# Reshaping a minibinder against a DUF2147 domain

The target was a DUF2147 domain-containing protein from Cytophagales: MKRILSVAFLLMFFGAKAQDITKGTWYNEEKTSRVQFYENAGKFYGKVVWLKDPLENGKPRTDTKNPEAKLRSTPLMGLIFMKNFKKVSDKKWEDGTIYDPKNGKTYSCIITQVSPTHLDVRGYIGISLIGRTSKFTKAD

The starting minibinder had 85 residues: EFKLLDGDLDAFIDKLQNSEKFRKQLKKSFKILDKKEFDDFFNEEEKKFVKELKKLYKDFEKTGKIDKKSFKKAKKEYPKFFALQ

The site centred on the target's loop from I125 to I130, rich in isoleucine and leucine. Nearby lay N103 and strand residues including K105, Y107, I110, R122 and R132. The starting binder could not be placed on the target with confidence.

Every structure and outcome here was computed, with no experimental confirmation. Each mutant was built on the incumbent, the best design so far. Residues numbered above 85 belong to the target, and all others to the binder.

## The central loop and helix 2

Compared with the starting design, F38M was predicted to be about equivalent. The flexible methionine, replacing an aromatic ring in the binder's central loop, found no lasting partner on the target. The change was dropped.

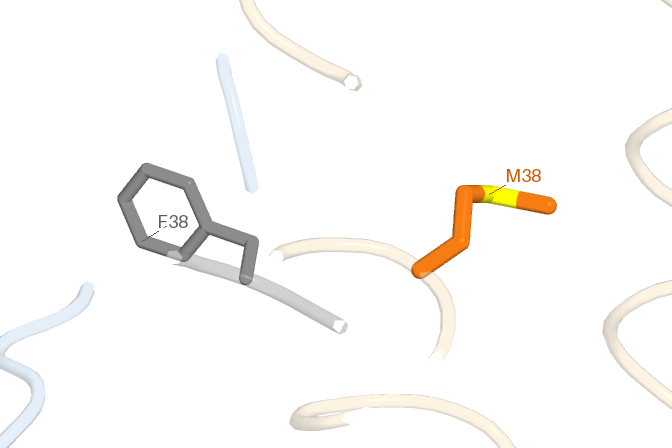
F38M, with the old binder laid onto the new pose and no target residue near enough to draw; close-ups show old side chains gray, new ones orange and target residues blue. Throughout, dashed lines are the polar contacts of just the one model drawn; the description keeps to bonds found in a majority of the models.

Relative to the incumbent, L4F, S29K, F38T and L53K together weakened the modelled association. Neither design had a reliable pose, so contacts could not explain the loss.

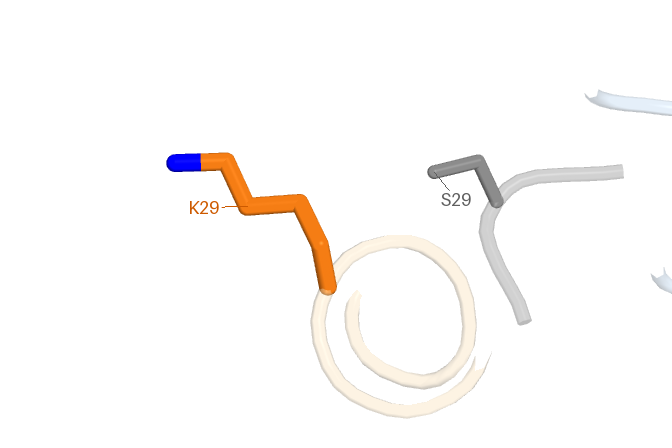
S29K, with the old binder laid onto the new pose and no target residue in range.

L26Y with S29A, both in helix 2, was predicted to weaken binding. One change added a bulky phenol and the other removed a hydroxyl, but the placement remained uncertain and neither could be blamed.

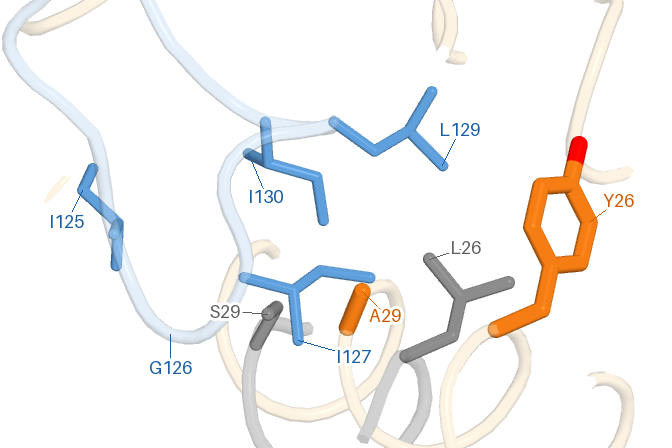
S29A and L26Y beside the target's I125, G126, I127, L129 and I130.

Under F2L, K3R and E46W, the computed affinity hardly moved. Altering the N-terminal loop and adding a tryptophan to helix 3 still gave no settled pose, and the starting design remained the incumbent.

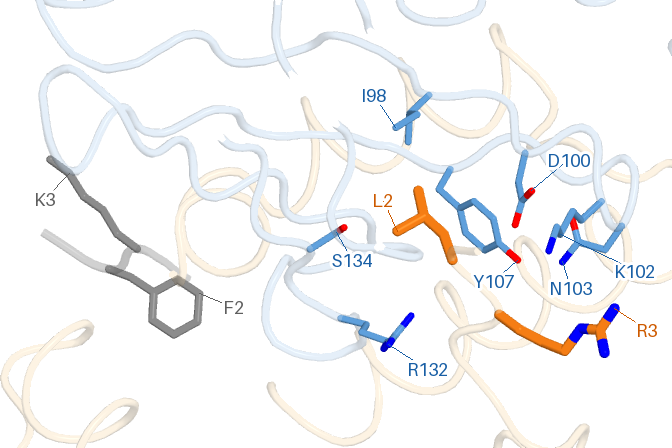
F2L and K3R, with the old binder laid onto the new pose, near target residues including N103, Y107 and R132.

Against that incumbent, K36E was predicted to be better. The binder now took a defined position, with E36 in the central loop forming a salt bridge to the target's K105. Reversing the charge plausibly turned repulsion between lysines into attraction. This mutant became the incumbent.

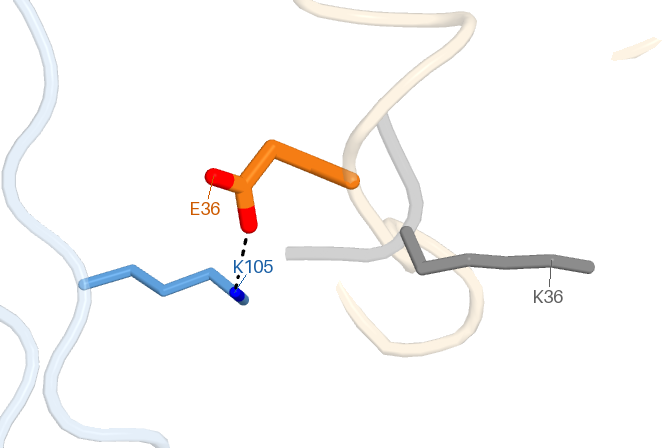
K36E beside the target's K105.

## The chain ends and the nonpolar contacts

Relative to the incumbent, E1D with F82P strengthened the predicted association, and both were kept. Neither position held a steady target contact before or after. Elsewhere, the binder's L26 and S29 settled against target I130, and F81 against L129. The benefit was probably indirect, perhaps from proline reshaping the end of helix 4, though the changes were not separated.

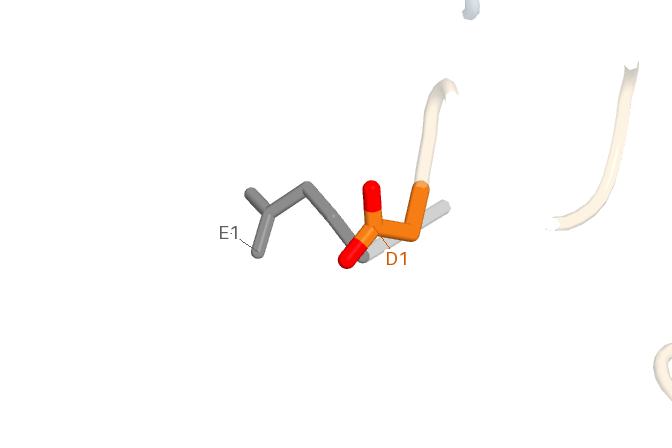
E1D, with the old binder laid onto the new pose and no target residue nearby.

L33V, F38Y and F81V together weakened predicted binding and were discarded. V33 still met target I125, and Y38 kept the phenylalanine's contacts with K105, Y107 and I125. The smaller V81 only grazed L129, however, and the binder moved, separating its Q25 from I127. Thinner coverage of the nonpolar loop may have been the cost, but no single change was isolated.

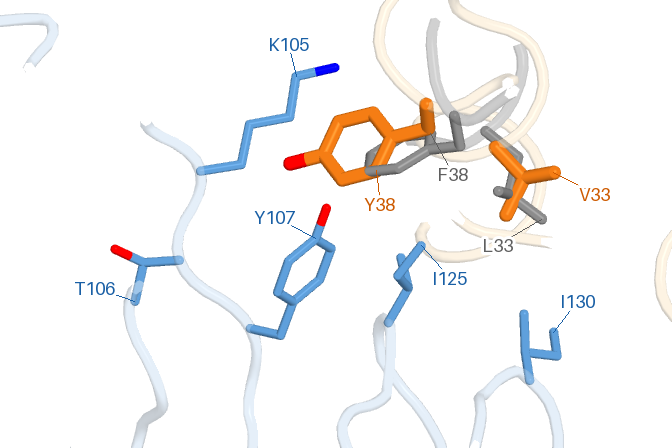
F38Y and L33V near the target's K105, Y107, I125 and I130.

Under L5Q and F41L, the modelled affinity fell. Position 5 lost its contact with target S128. In the central loop, F41 had lain against Y107, G123, I125, G131 and R132, with a backbone hydrogen bond to R132; leucine lost that bond and both glycines. Glycines leave room for a flat ring to approach the backbone, which a branched leucine may fill less well. The binder's K3 also came near the like-charged target K92, so the blame was uncertain.

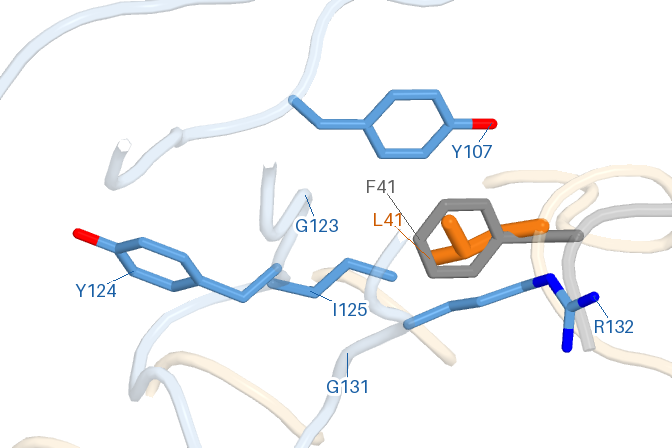
F41L among the target's Y107, G123, I125, G131 and R132.

Against the incumbent, L26P was predicted to be far worse. L26 had rested on target I130, and with proline the complex no longer had a dependable pose. Proline lacks the amide hydrogen that a helix needs, so it probably distorted helix 2 as well as removing a nonpolar contact.

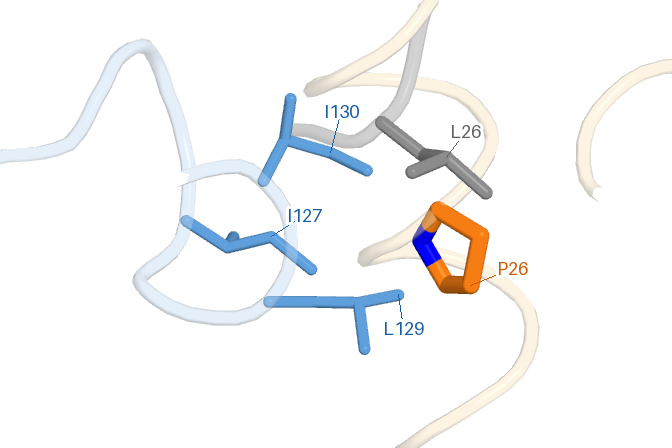
L26P beside the target's I127, L129 and I130.

Relative to the incumbent, L4F, I13F, E36K and F81L greatly weakened the computed association, and the pose again became uncertain. L4 and I13 had made no steady contact, F81 had covered target L129, and E36 by now only brushed K105. Restoring a lysine near K105 was a reasonable suspect, since it undid the earlier gain, but the other changes could have contributed.

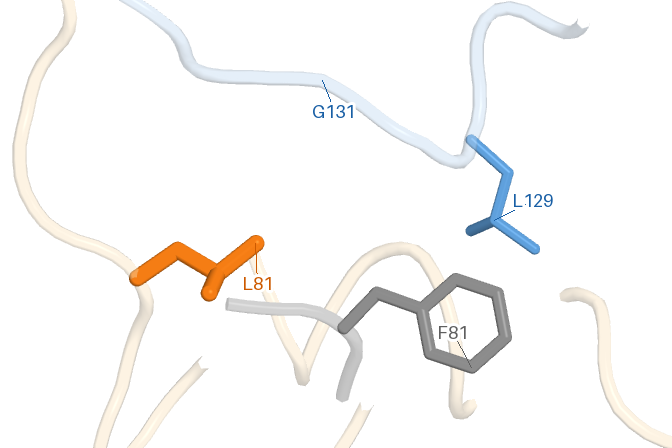
F81L near the target's L129 and G131, with the mutant laid onto the earlier design's pose.

## Around the target's I125 to I130 loop

S29A, F38Y, A83S and L84G together improved predicted binding, giving a new incumbent. S29 had touched target I130 and hydrogen-bonded to the backbone of I125 and I127; alanine sat against G126 instead, while L26 left I130. Y38 preserved the ring's contacts with K105, Y107 and I125. In helix 4, position 83 traded a backbone hydrogen bond to R122 for a serine bond to the backbone of G131, and position 84 stayed clear of the target.

The credit could not be divided. S29A and F38Y had both appeared in losing mutants, a reminder that a group's result is no verdict on each member.

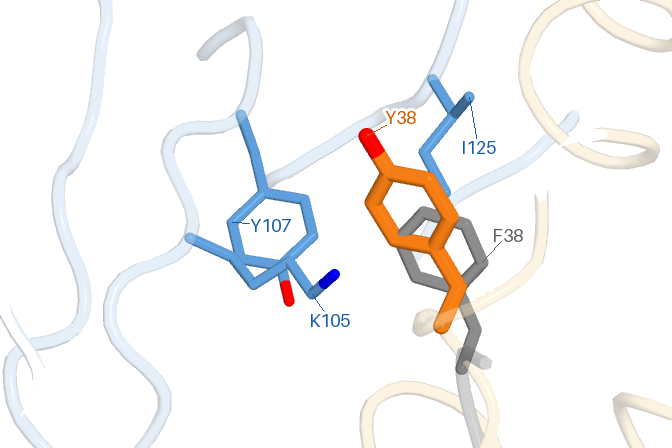
F38Y against the target's K105, Y107 and I125.

Under L5E, Q25T and E37N, the predicted affinity rose, and all were carried forward. Position 5 gave up its contact with target L129, position 25 moved from I127 to G126, and N37 retained the backbone hydrogen bond to K105. The binder repositioned, bringing F12 of helix 1 onto I127 while A29 left G126 and F41 left I125. An aromatic ring covering that isoleucine may have outweighed the losses.

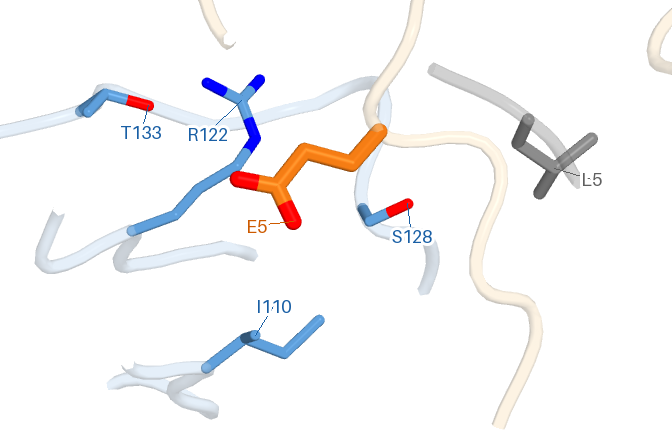
L5E, with the old binder laid onto the new pose, near the target's I110, R122, S128 and T133.

Against the incumbent, F81V with P82R was predicted to be better, and it took over. F81 had only skimmed target L129, and P82 had leaned on R122; neither replacement kept a steady contact. As the pose changed, the binder's L4 reached R122. Withdrawing this part of helix 4 may have made room for the N-terminal loop, though the contacts only partly explained the gain.

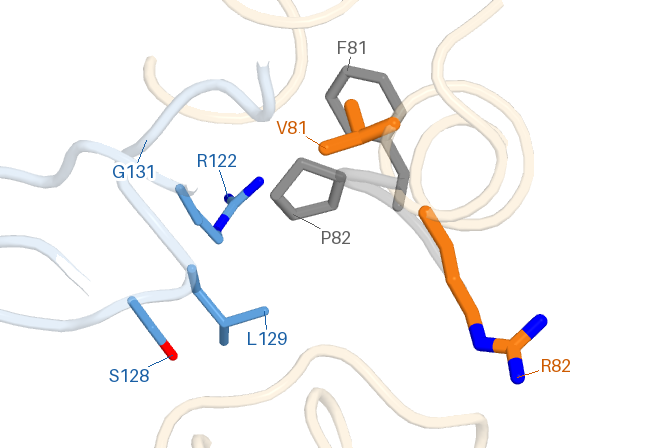
P82R and F81V near the target's R122, S128, L129 and G131.

Relative to the incumbent, L26M with D59Y sharply weakened the modelled association. Methionine met target I127 as leucine had, and position 59 in helix 3 stayed off the interface. Yet the binder slid: F12 lost I127 and L129, and L4 lost R122. New contacts from T25 to I127, A29 to G126 and L33 to I130 apparently did not compensate. Which change caused the movement was unclear.

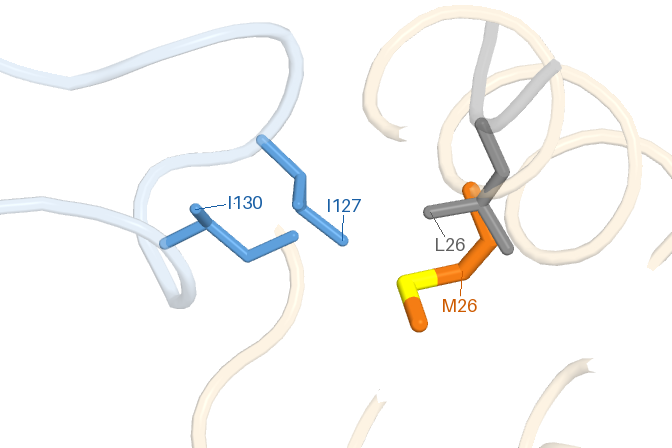
L26M beside the target's I127 and I130.

## The central loop, helix 3 and the N-terminus

N37M, Y38R and F49Y were predicted to weaken binding severely. Position 37 lost its backbone bond to target K105, R38 abandoned K105, Y107 and I125, and Y49 in helix 3 scarcely reached L129, which phenylalanine had covered. Arginine probably suited a partly nonpolar patch beside a lysine poorly, although it was not tested alone. In the displaced pose, L4 left R122 for a backbone bond to S128, and K3 formed a salt bridge with target D95, without rescuing the mutant.

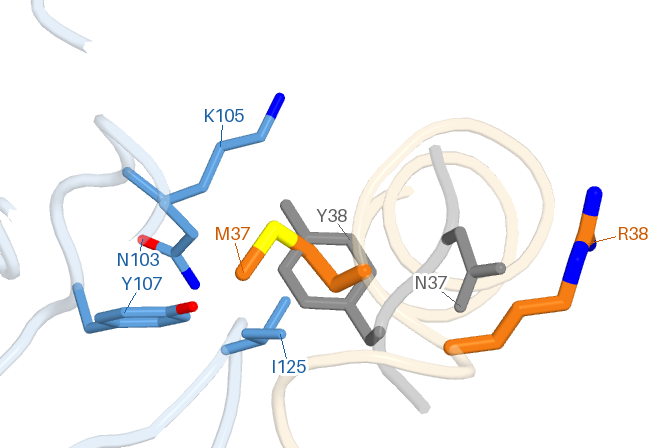
Y38R and N37M near the target's N103, K105, Y107 and I125.

Under F2N, E36W, E46D and V50M, the computed affinity moved downward. N2 lost the phenylalanine's contact with target I110, while D46 and M50 stayed on R132 and I130. W36 spread over K105, Y107 and I125, but in the altered pose Y38 lost K105 and Y107, and N37 lost its backbone bond. The tryptophan seemed to displace existing contacts, and gains by L33 on I130 and F42 on I125 did not make up the difference.

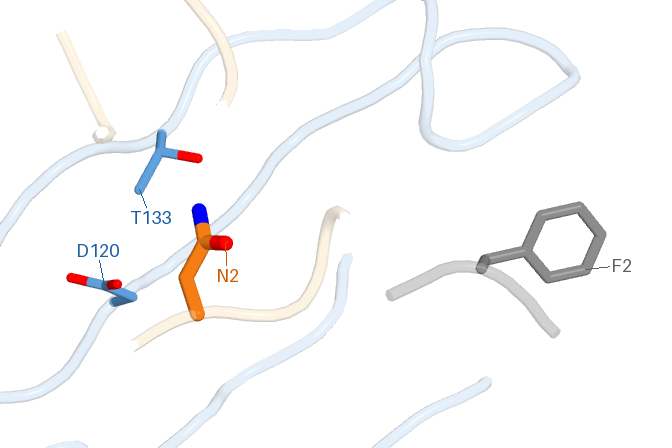
F2N, with the old binder laid onto the new pose, near the target's D120 and T133.

Against the incumbent, V50I was predicted to be roughly equivalent and was not kept. Both branched side chains rested on target I130. The binder's F42 gained I125 while F41 lost G131, suggesting that the extra carbon merely redistributed the packing.

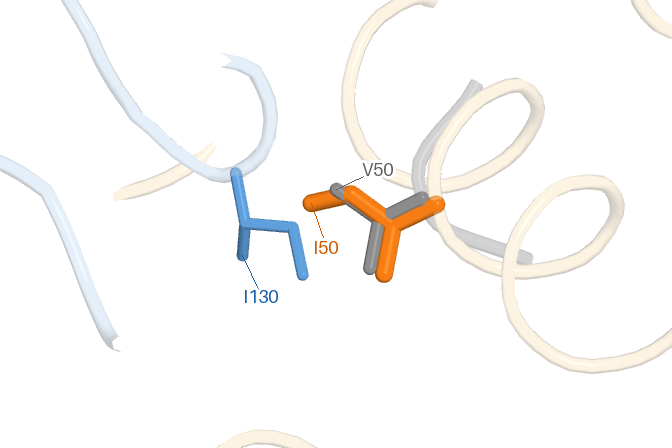
V50I against the target's I130.

Relative to the incumbent, D6N with K47L left the predicted association essentially unaltered, and the incumbent stayed. Neither position engaged the target before or after. The binder's K3 gained salt bridges to target E94 and D95 while L4 lost R122, an exchange with no evident net benefit.

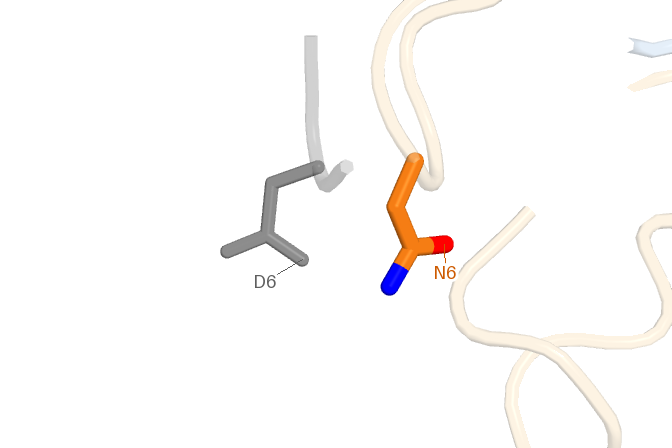
D6N, with the old binder laid onto the new pose and no target residue close enough to show.

## The interface as a whole

The best design was the mutant that introduced F81V and P82R: DFKLEDGDLDAFIDKLQNSEKFRKTLKKAFKILDKENYDDFFNEEEKKFVKELKKLYKDFEKTGKIDKKSFKKAKKEYPKVRSGQ

Relative to the start, it carried E1D, L5E, Q25T, S29A, K36E, E37N, F38Y, F81V, F82R, A83S and L84G. It was predicted to bind far better, with a confidently modelled interface.

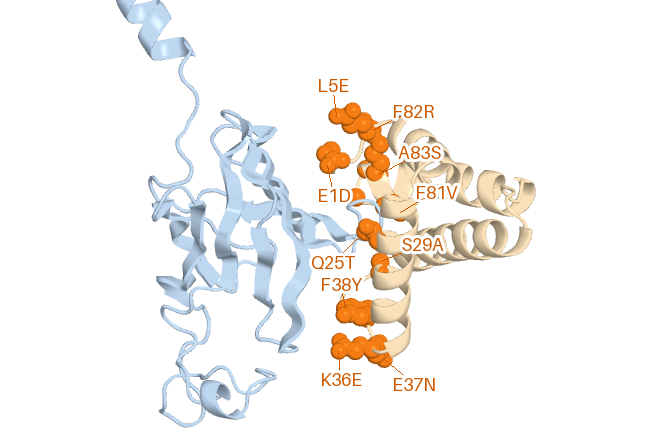
The whole final complex, with the target pale blue, the binder pale orange and side chains differing from the start as orange spheres.

The predictions favored nonpolar cover for the target's I125 to I130 loop. The binder's A29, I32 and L33 met I125; F12, F22 and L26 met I127; L4, F12, F49 and Y78 met L129; and F30, F42 and V50 met I130. Valine and isoleucine served about equally at position 50.

In the central loop, they favored aromatic rings at position 38, against target K105, Y107 and I125, and at position 41, over G123, G131, Y107 and R132. Glutamate was preferred to lysine at 36, near K105. N37's backbone bond to K105, D40's hydrogen bond to N103, E46 on R132, F2 on I110 and L4 on R122 lined the edges.

The clearest things to avoid were proline at 26 and lysine at 36. On the weaker evidence of grouped changes, the predictions also disfavored tryptophan at 36, arginine at 38, leucine at 41, and new contacts gained by pulling F12 or Y38 from their target partners.